The starting design was a 64-residue minibinder that laid two helices against a response regulator receiver domain-containing protein from Reichenbachiella.

Target sequence: MKYSCVCIDDDKMFNEILEQYIKRVDFLEFGGAFSNPIEGVMAIDKLKPDILFLDVDMPEISGFTTIDALEHRPIIIMVSSHYEHERELIKAGAAKFVMKPIASPDHLSQIVKEVLAEQEV

Starting design: DYANFSPKKRELLDNYAMALGVYNRVLKKYLANPGSELEKLYEQALATFKKAQEEYMERFKKEP

The two are predicted to dock like this:
């Protein structure tokens, strides 16, 4: 069984790296990466992924605002280059907050395993 | 007439329908809380919807 993943981040390099990492983790499946939040929300409505990796610090439209547009609610892992908002992110509906960068496929695997373990409780 | 639609035409129609759905959802939220961060989200939803509409209509002219 594989968990499908979508990524929304305006940083195209981060999206490419995360795609490569997702493809190397045997229990994950890459569903798409989007630099445009609305296109990302459209993809989530269509694909109904299990996991969303969502950037906090996108220009003009924050990760917080993007969550408000969701109807289908995946497990949301917020990613950011800044520490400042962890409590607010969890209150907004994120399952976990992660500092960039995600260093390796093994690091990604560990992050997701922790999140999945927390959801089962 | 889905039987007559190419895979690309179906993709564009589906994308147009999805963009409209998201636009309507965002519009409702924006009207409930005007003057918020939702204004930027609404503007992008509208732009995405119009682009998807244009792409479908151009394909429709080539492949009725």
């Amino acid at each position: 069984m594989k968990y499908s993943c979508v990524c929304i981040d305006d940083d195209k390099m981060f999206n490419e790296i995360l795609e490569q990492y997702i493809k190397r983790v045997d229990f994950l499946e890459f569903g798409g990466a989007f630099s445009n939040p609305i296109e990302g929300v459209m993809a989530i409505d269509k694909l109904k992924p299990d996991i969303l990796f969502l950037d906090v610090d996108m220009p003009e439209i924050s990760g917080f605002t993007t969550i408000d547009a969701l109807e289908h609610r995946p497990i949301i892992i917020m990613v950011s280059s800044h520490y400042e908002h962890e409590r607010e992110l969890i209150k907004a509906g994120a399952a976990k907050f992660v500092m960039k960068p995600i260093a390796s496929p093994d690091h990604l695997s560990q992050i997701v395993k922790e999140v999945l373990a927390e959801q089962e409780v | 007439d889905y039987a007559n639609f190419s895979p690309k035409k179906r993709e564009l129609l589906d994308n147009y329908a999805m963009a409209l759905g998201v636009y309507n959802r965002v519009l409702k939220k924006y009207l409930a809380n005007p003057g918020s961060e939702l204004e930027k989200l609404y503007e992008q939803a509208l732009a995405t919807f119009k682009k998807a509409q244009e792409e479908y209509m151009e394909r429709f002219k080539k492949e009725p």

On the binder's first helix, Met18, Ala19 and Val22 gathered around target Met42, while Arg25 formed salt bridges with target Asp45 and Glu71. On its second helix, Leu41, Gln44, Ala45 and Thr48 surrounded target Ile38. All structures and outcomes here were predicted computationally, and none was tested experimentally. Each design was compared with the parent sequence, meaning the best one found up to that point.

## Design 1: Val22Leu and Val26Leu

Two first-helix valines became leucines. Val22 had rested against target Ile38, Val41 and Met42, while Val26 only grazed target Ile38 and Ala69. The pair was predicted to be harmful and was dropped. The binder could no longer be placed reliably. The larger side chains may have crowded the interface, though neither mutation could be blamed individually.

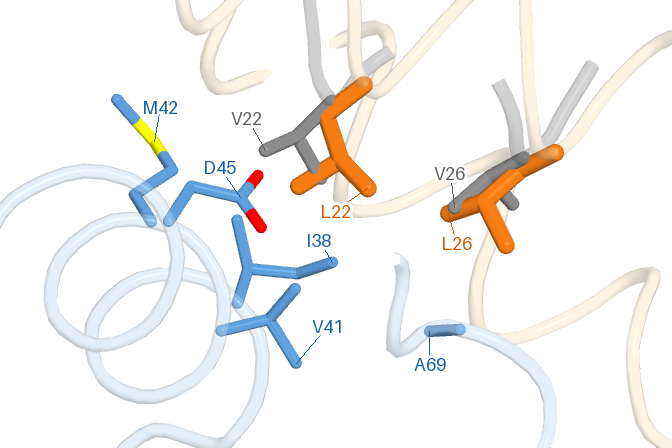
Val22Leu and Val26Leu near target Ile38, Val41, Met42 and Ala69, with old side chains gray, new ones orange and target residues blue. Throughout, dashed lines are the polar contacts of just the one model drawn; only those that persist from model to model count as bonds in the text.

## Design 2: Lys29Leu

Binder Lys29, which lay against target Asp68 and hydrogen bonded to its backbone, became leucine. This was predicted to be helpful and entered the parent sequence. Leu29 only brushed target Asp68 and Ala69, so the contacts did not readily explain the gain.

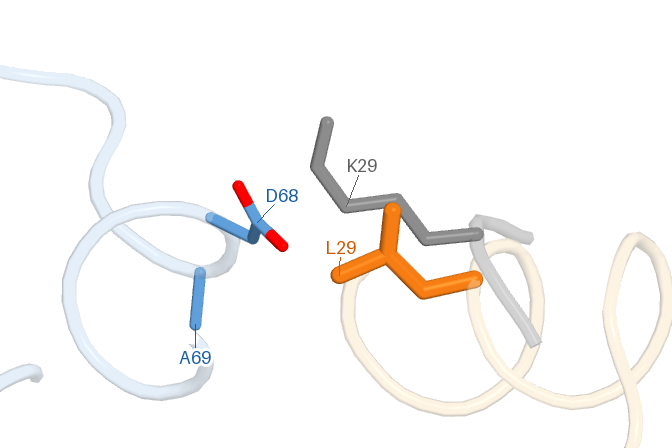
Lys29Leu beside target Asp68 and Ala69.

## Design 3: Met18Ile

Isoleucine replaced binder Met18, which had touched target Met42, Asp45 and Lys46. Predicted to be helpful, the mutation was carried forward. Ile18 kept the contacts with Met42 and Lys46. A less flexible hydrophobic side chain may have covered this patch while giving up less freedom of movement.

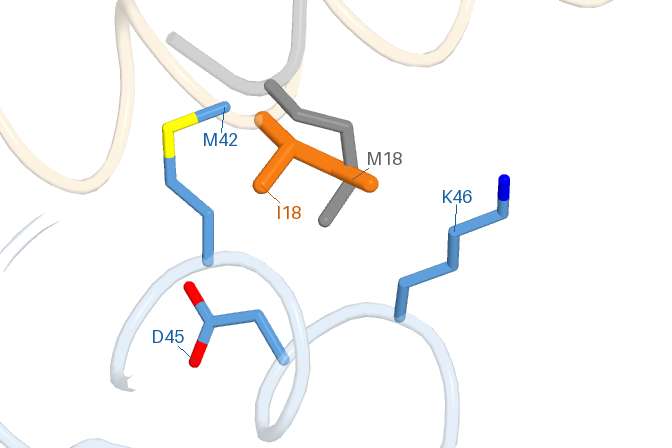
Met18Ile beside target Met42, Asp45 and Lys46.

## Design 4: Ile18Phe

Binder Ile18, sitting against target Met42 and Lys46, was changed to phenylalanine. The swap was predicted to be harmless but offered no advantage, so isoleucine stayed. The ring touched both residues plus target Asp45, while binder Glu37 lost a hydrogen bond to the backbone of target Ser62 and binder Lys40 left target Ile61. These changes may have offset one another.

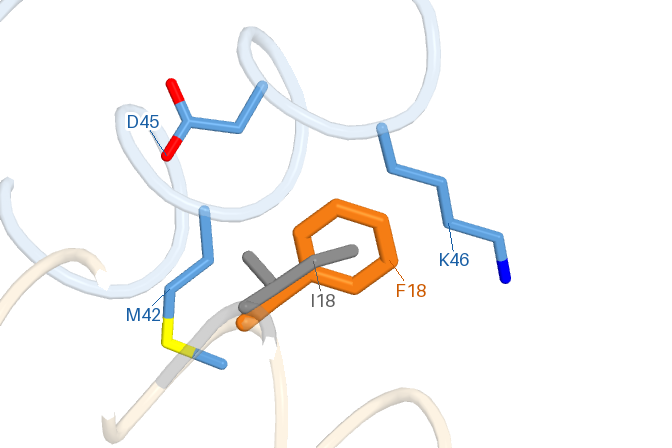
Ile18Phe with target Met42, Asp45 and Lys46.

## Design 5: Ala19Val

Binder Ala19, in contact with target Met42, became valine. This mutation was predicted to be harmful and was discarded. Val19 still met Met42, and binder Asn15 gained a hydrogen bond to target Lys46, so the contacts gave no clear explanation. Valine's lower helix propensity was one possible cause.

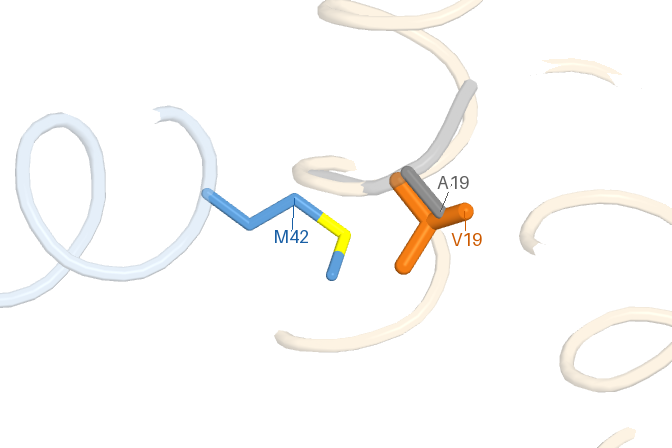
Ala19Val next to target Met42.

## Design 6: Lys40Arg

Arginine replaced binder Lys40, which lay along target loop residues Glu60 and Ile61. The change was predicted to be neutral, and the parent sequence kept lysine. Arg40 held both contacts and added a hydrogen bond to the Glu60 backbone, while binder Glu37 settled against target Thr65. Either long, positive side chain apparently suited this spot.

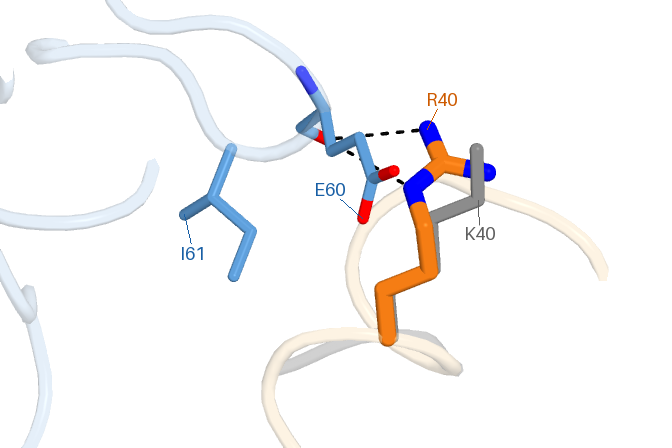
Lys40Arg alongside target Glu60 and Ile61.

## Design 7: Ile18Ala

Binder Ile18, which touched target Met42 and Lys46, was mutated to alanine. The result was predicted to be harmful, so Ile18 remained. Ala18 reached only Met42, and binder Glu37 and Lys40 lost their respective contacts with the target's Ser62 backbone and Ile61. Phenylalanine had shed those same distant contacts without harm, suggesting that the missing bulk at position 18 mattered more.

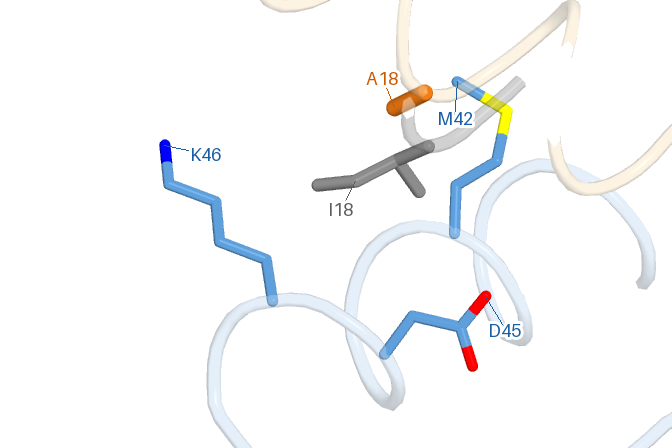
Ile18Ala near target Met42, Asp45 and Lys46.

## Design 8: Arg25Lys

Lysine took the place of binder Arg25, which bridged target Asp45 and Glu71 and hydrogen bonded to the backbone of target Ala69. This was predicted to be severely harmful and was rejected. No dependable binding arrangement emerged. Charge alone was probably insufficient, since arginine's broad guanidinium group can engage several partners in a way that lysine's single amine struggles to match.

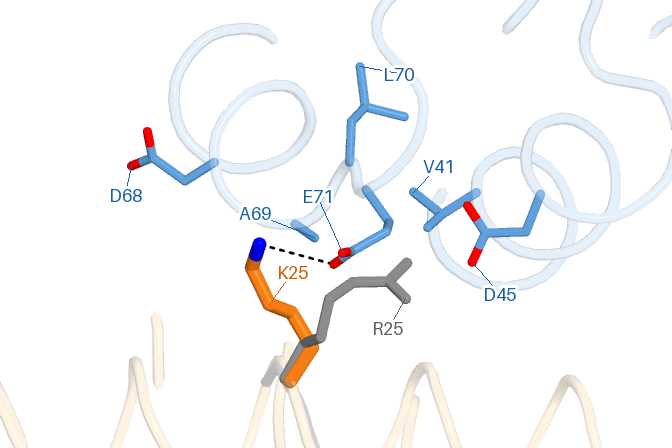
Arg25Lys among target Asp45, Ala69 and Glu71.

## Design 9: Ala45Trp

Binder Ala45, which sat against target Ile38, became tryptophan. The mutation was predicted to be very harmful, and alanine was retained. The binder's position became uncertain, most likely because an indole ring could not fit where a methyl group had met the target.

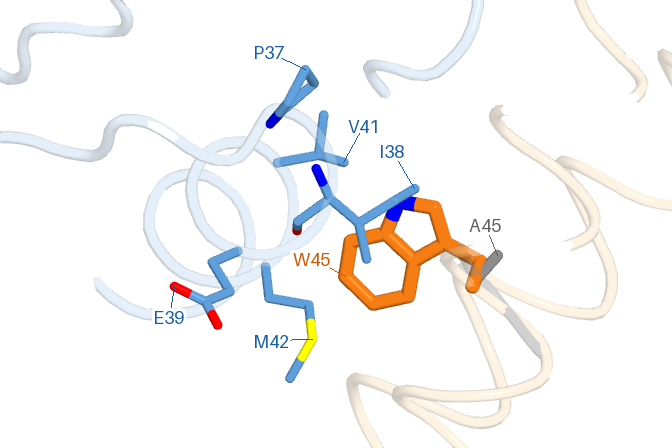
Ala45Trp, laid onto the parent sequence's pose, with target Pro37, Ile38, Val41 and Met42.

## Design 10: Leu29Val and Leu41Phe

Binder Leu29, then touching target Asp68 and Ala69, became valine, and binder Leu41, touching target Ile38, Ile61 and Thr65, became phenylalanine. Together they were predicted to be harmful, and neither was kept. Val29 reached only Asp68, Phe41 added Ala69 to the old contacts, and binder Lys40 lost target Ile61. Either the shorter valine or the bulkier ring could have been responsible.

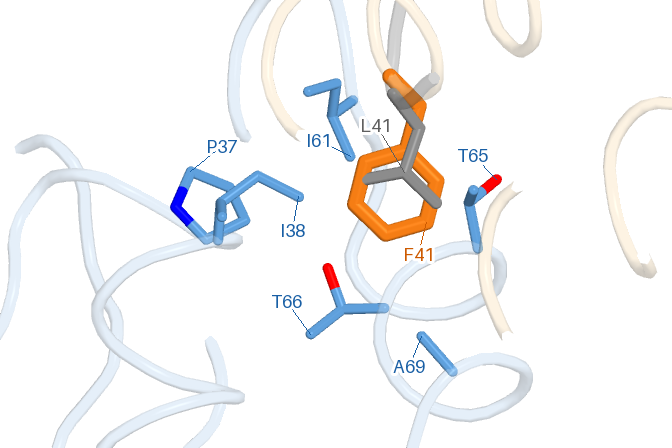
Leu41Phe with target Ile38, Ile61, Thr65 and Ala69.

## Design 11: Val22Ser and Leu41Phe

Serine replaced binder Val22 against target Ile38, Val41 and Met42, and phenylalanine replaced binder Leu41 against target Ile38, Ile61 and Thr65. Predicted to be strongly harmful, the combination was set aside. It gave no trustworthy placement on the target. A hydroxyl facing a hydrophobic patch was a plausible cause, but Leu41Phe may also have contributed.

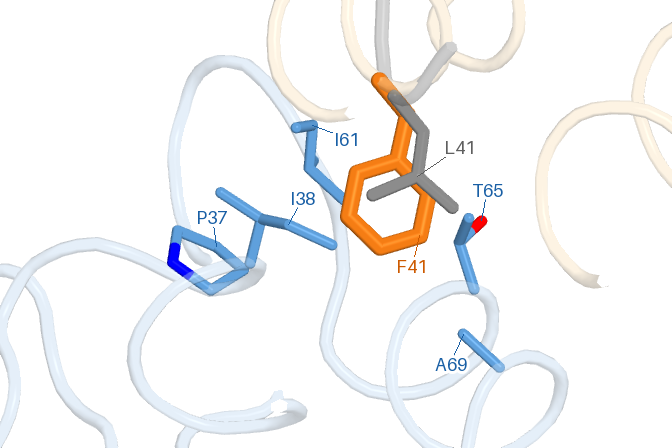
Leu41Phe near target Pro37, Ile38, Ile61 and Thr65.

## Design 12: Gln44Leu

Binder Gln44, which leaned on target Ile38 and Ile61, became leucine. This mutation was predicted to be helpful and joined the parent sequence. Leu44 kept both contacts and extended to target Asn36 and Pro37. Elsewhere, binder Glu37 gained contact with target Thr65, and binder Thr48 lost target Met42. Leucine probably matched this largely nonpolar surface better than an amide did.

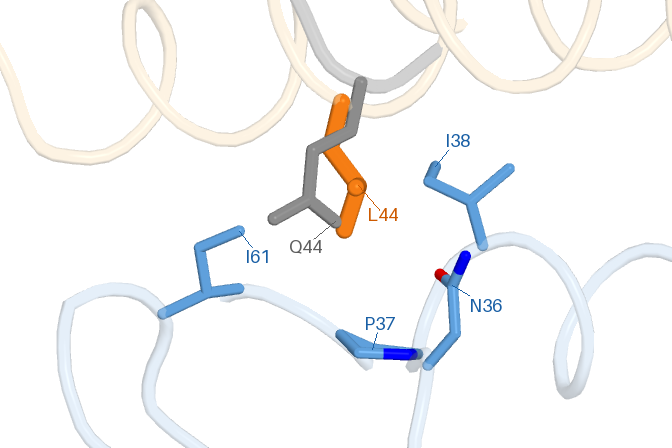
Gln44Leu with target Asn36, Pro37, Ile38 and Ile61.

## Design 13: Leu29Asn

Asparagine replaced binder Leu29, which rested on target Asp68. The substitution was predicted to be harmful, so leucine stayed. Asn29 hydrogen bonded to the Asp68 backbone, as the original lysine had. Both polar residues fared worse than leucine, suggesting that this bond was worth less than a nonpolar, helix-favoring side chain.

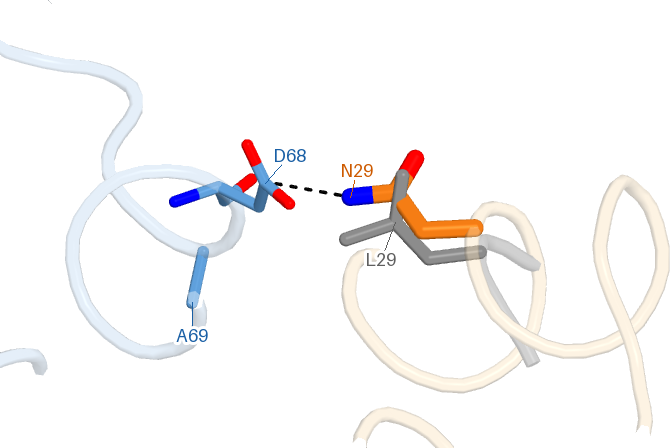
Leu29Asn beside target Asp68 and Ala69.

## Design 14: Ala17Arg and Val22Ala

Binder Ala17, with no consistent target contact, became arginine, while binder Val22, seated on target Ile38, Val41 and Met42, became alanine. The pair was predicted to be highly harmful and was not retained. Arg17 found no stable partner, and Ala22 only skimmed target Val41, Met42 and Asp45. Lost hydrophobic packing at position 22 seemed the likelier cause, although it was not tested alone.

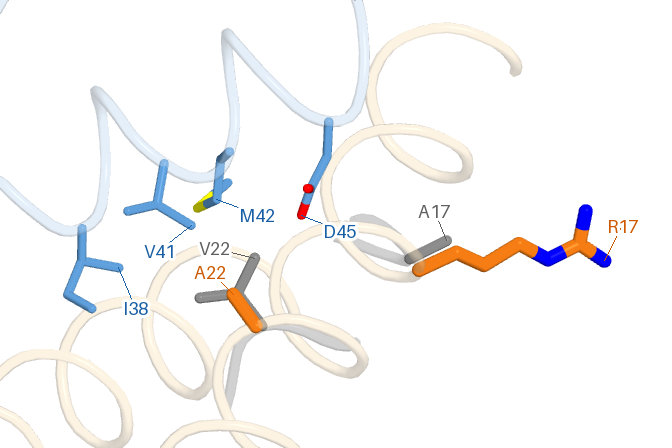
Val22Ala and Ala17Arg with target Ile38, Val41, Met42 and Asp45.

## Design 15: Thr48Ala

Binder Thr48, which touched target Ile38, became alanine. This was predicted to be harmless, with no gain, and the parent sequence was unchanged. Ala48 lightly contacted target Ile38 and Met42. Binder Asn15 gained a hydrogen bond to target Lys46, while binder Leu41 and Leu44 lost target Thr65 and Asn36, respectively. The threonine apparently contributed little that was essential.

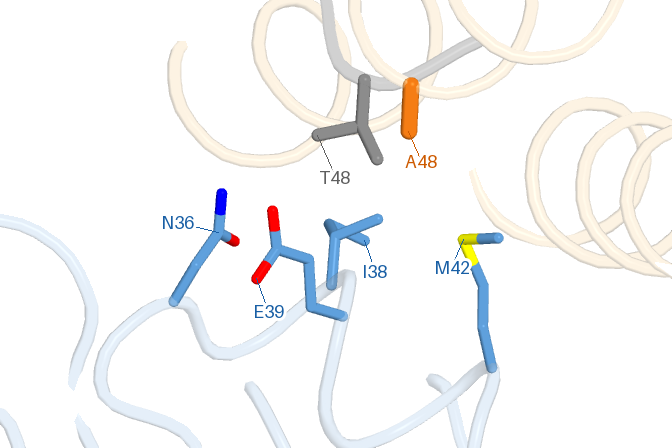
Thr48Ala near target Asn36, Ile38 and Met42.

## Design 16: Leu38Thr and Glu39Lys

Binder Leu38, which grazed target Thr65, became threonine, and binder Glu39, which had no lasting target contact, became lysine. The two were predicted to be helpful together and were kept. Thr38 still only grazed Thr65, Lys39 found no steady partner, and binder Leu41 and Leu44 lost target Thr65 and Ile61, respectively. These contacts did not explain the gain. A more positive binder might suit the acidic target, but neither mutation could be credited separately.

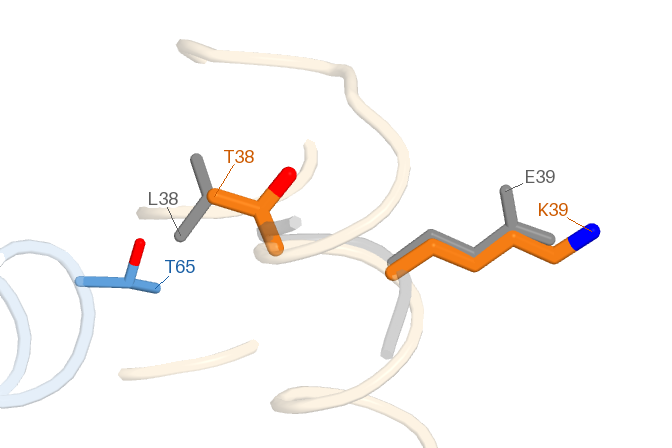
Leu38Thr and Glu39Lys with target Thr65.

## What the predictions favored

Design 16 was the best overall, carrying Met18Ile, Lys29Leu, Leu38Thr, Glu39Lys and Gln44Leu. It was predicted to be far better than the start, with a confidently modelled interface.

Final sequence: DYANFSPKKRELLDNYAIALGVYNRVLKLYLANPGSETKKLYELALATFKKAQEEYMERFKKEP

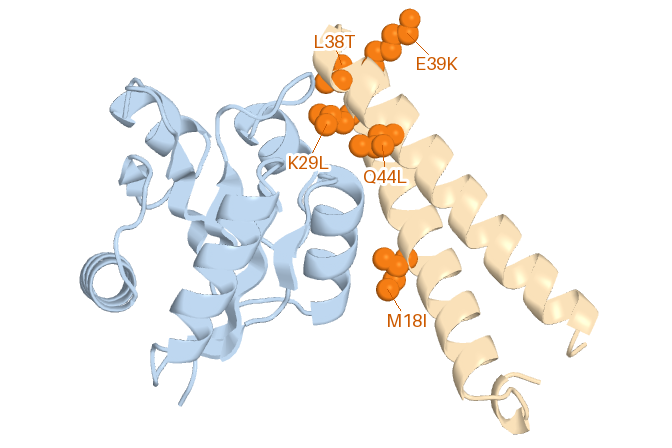
The whole final complex, with the target pale blue, the binder pale orange and side chains that differ from the start as orange spheres.

The predictions favored a closely fitted hydrophobic center over target Ile38, Val41 and Met42. On the binder's first helix, that meant isoleucine or phenylalanine at 18, alanine at 19 and valine at 22. On the second, it meant leucines at 41 and 44 and a small residue at 45, while 48 accepted threonine or alanine. The evidence for positions 22 and 41 came only from paired mutations.

Around that center, the favored binder kept Arg25 between target Asp45 and Glu71, Leu29 against target Asp68, and lysine or arginine at 40 beside target Glu60, with which the final Lys40 formed a salt bridge. Binder Glu37 hydrogen bonded to target Ser62 and Thr65 but was never varied, and binder Thr38 and Lys39 were favored as a pair.

The predictions weighed most heavily against lysine at binder position 25, tryptophan at 45 and designs that shrank Val22. They also disfavored alanine at 18, valine at 19, paired leucines at 22 and 26, and the polar residues tried at 29.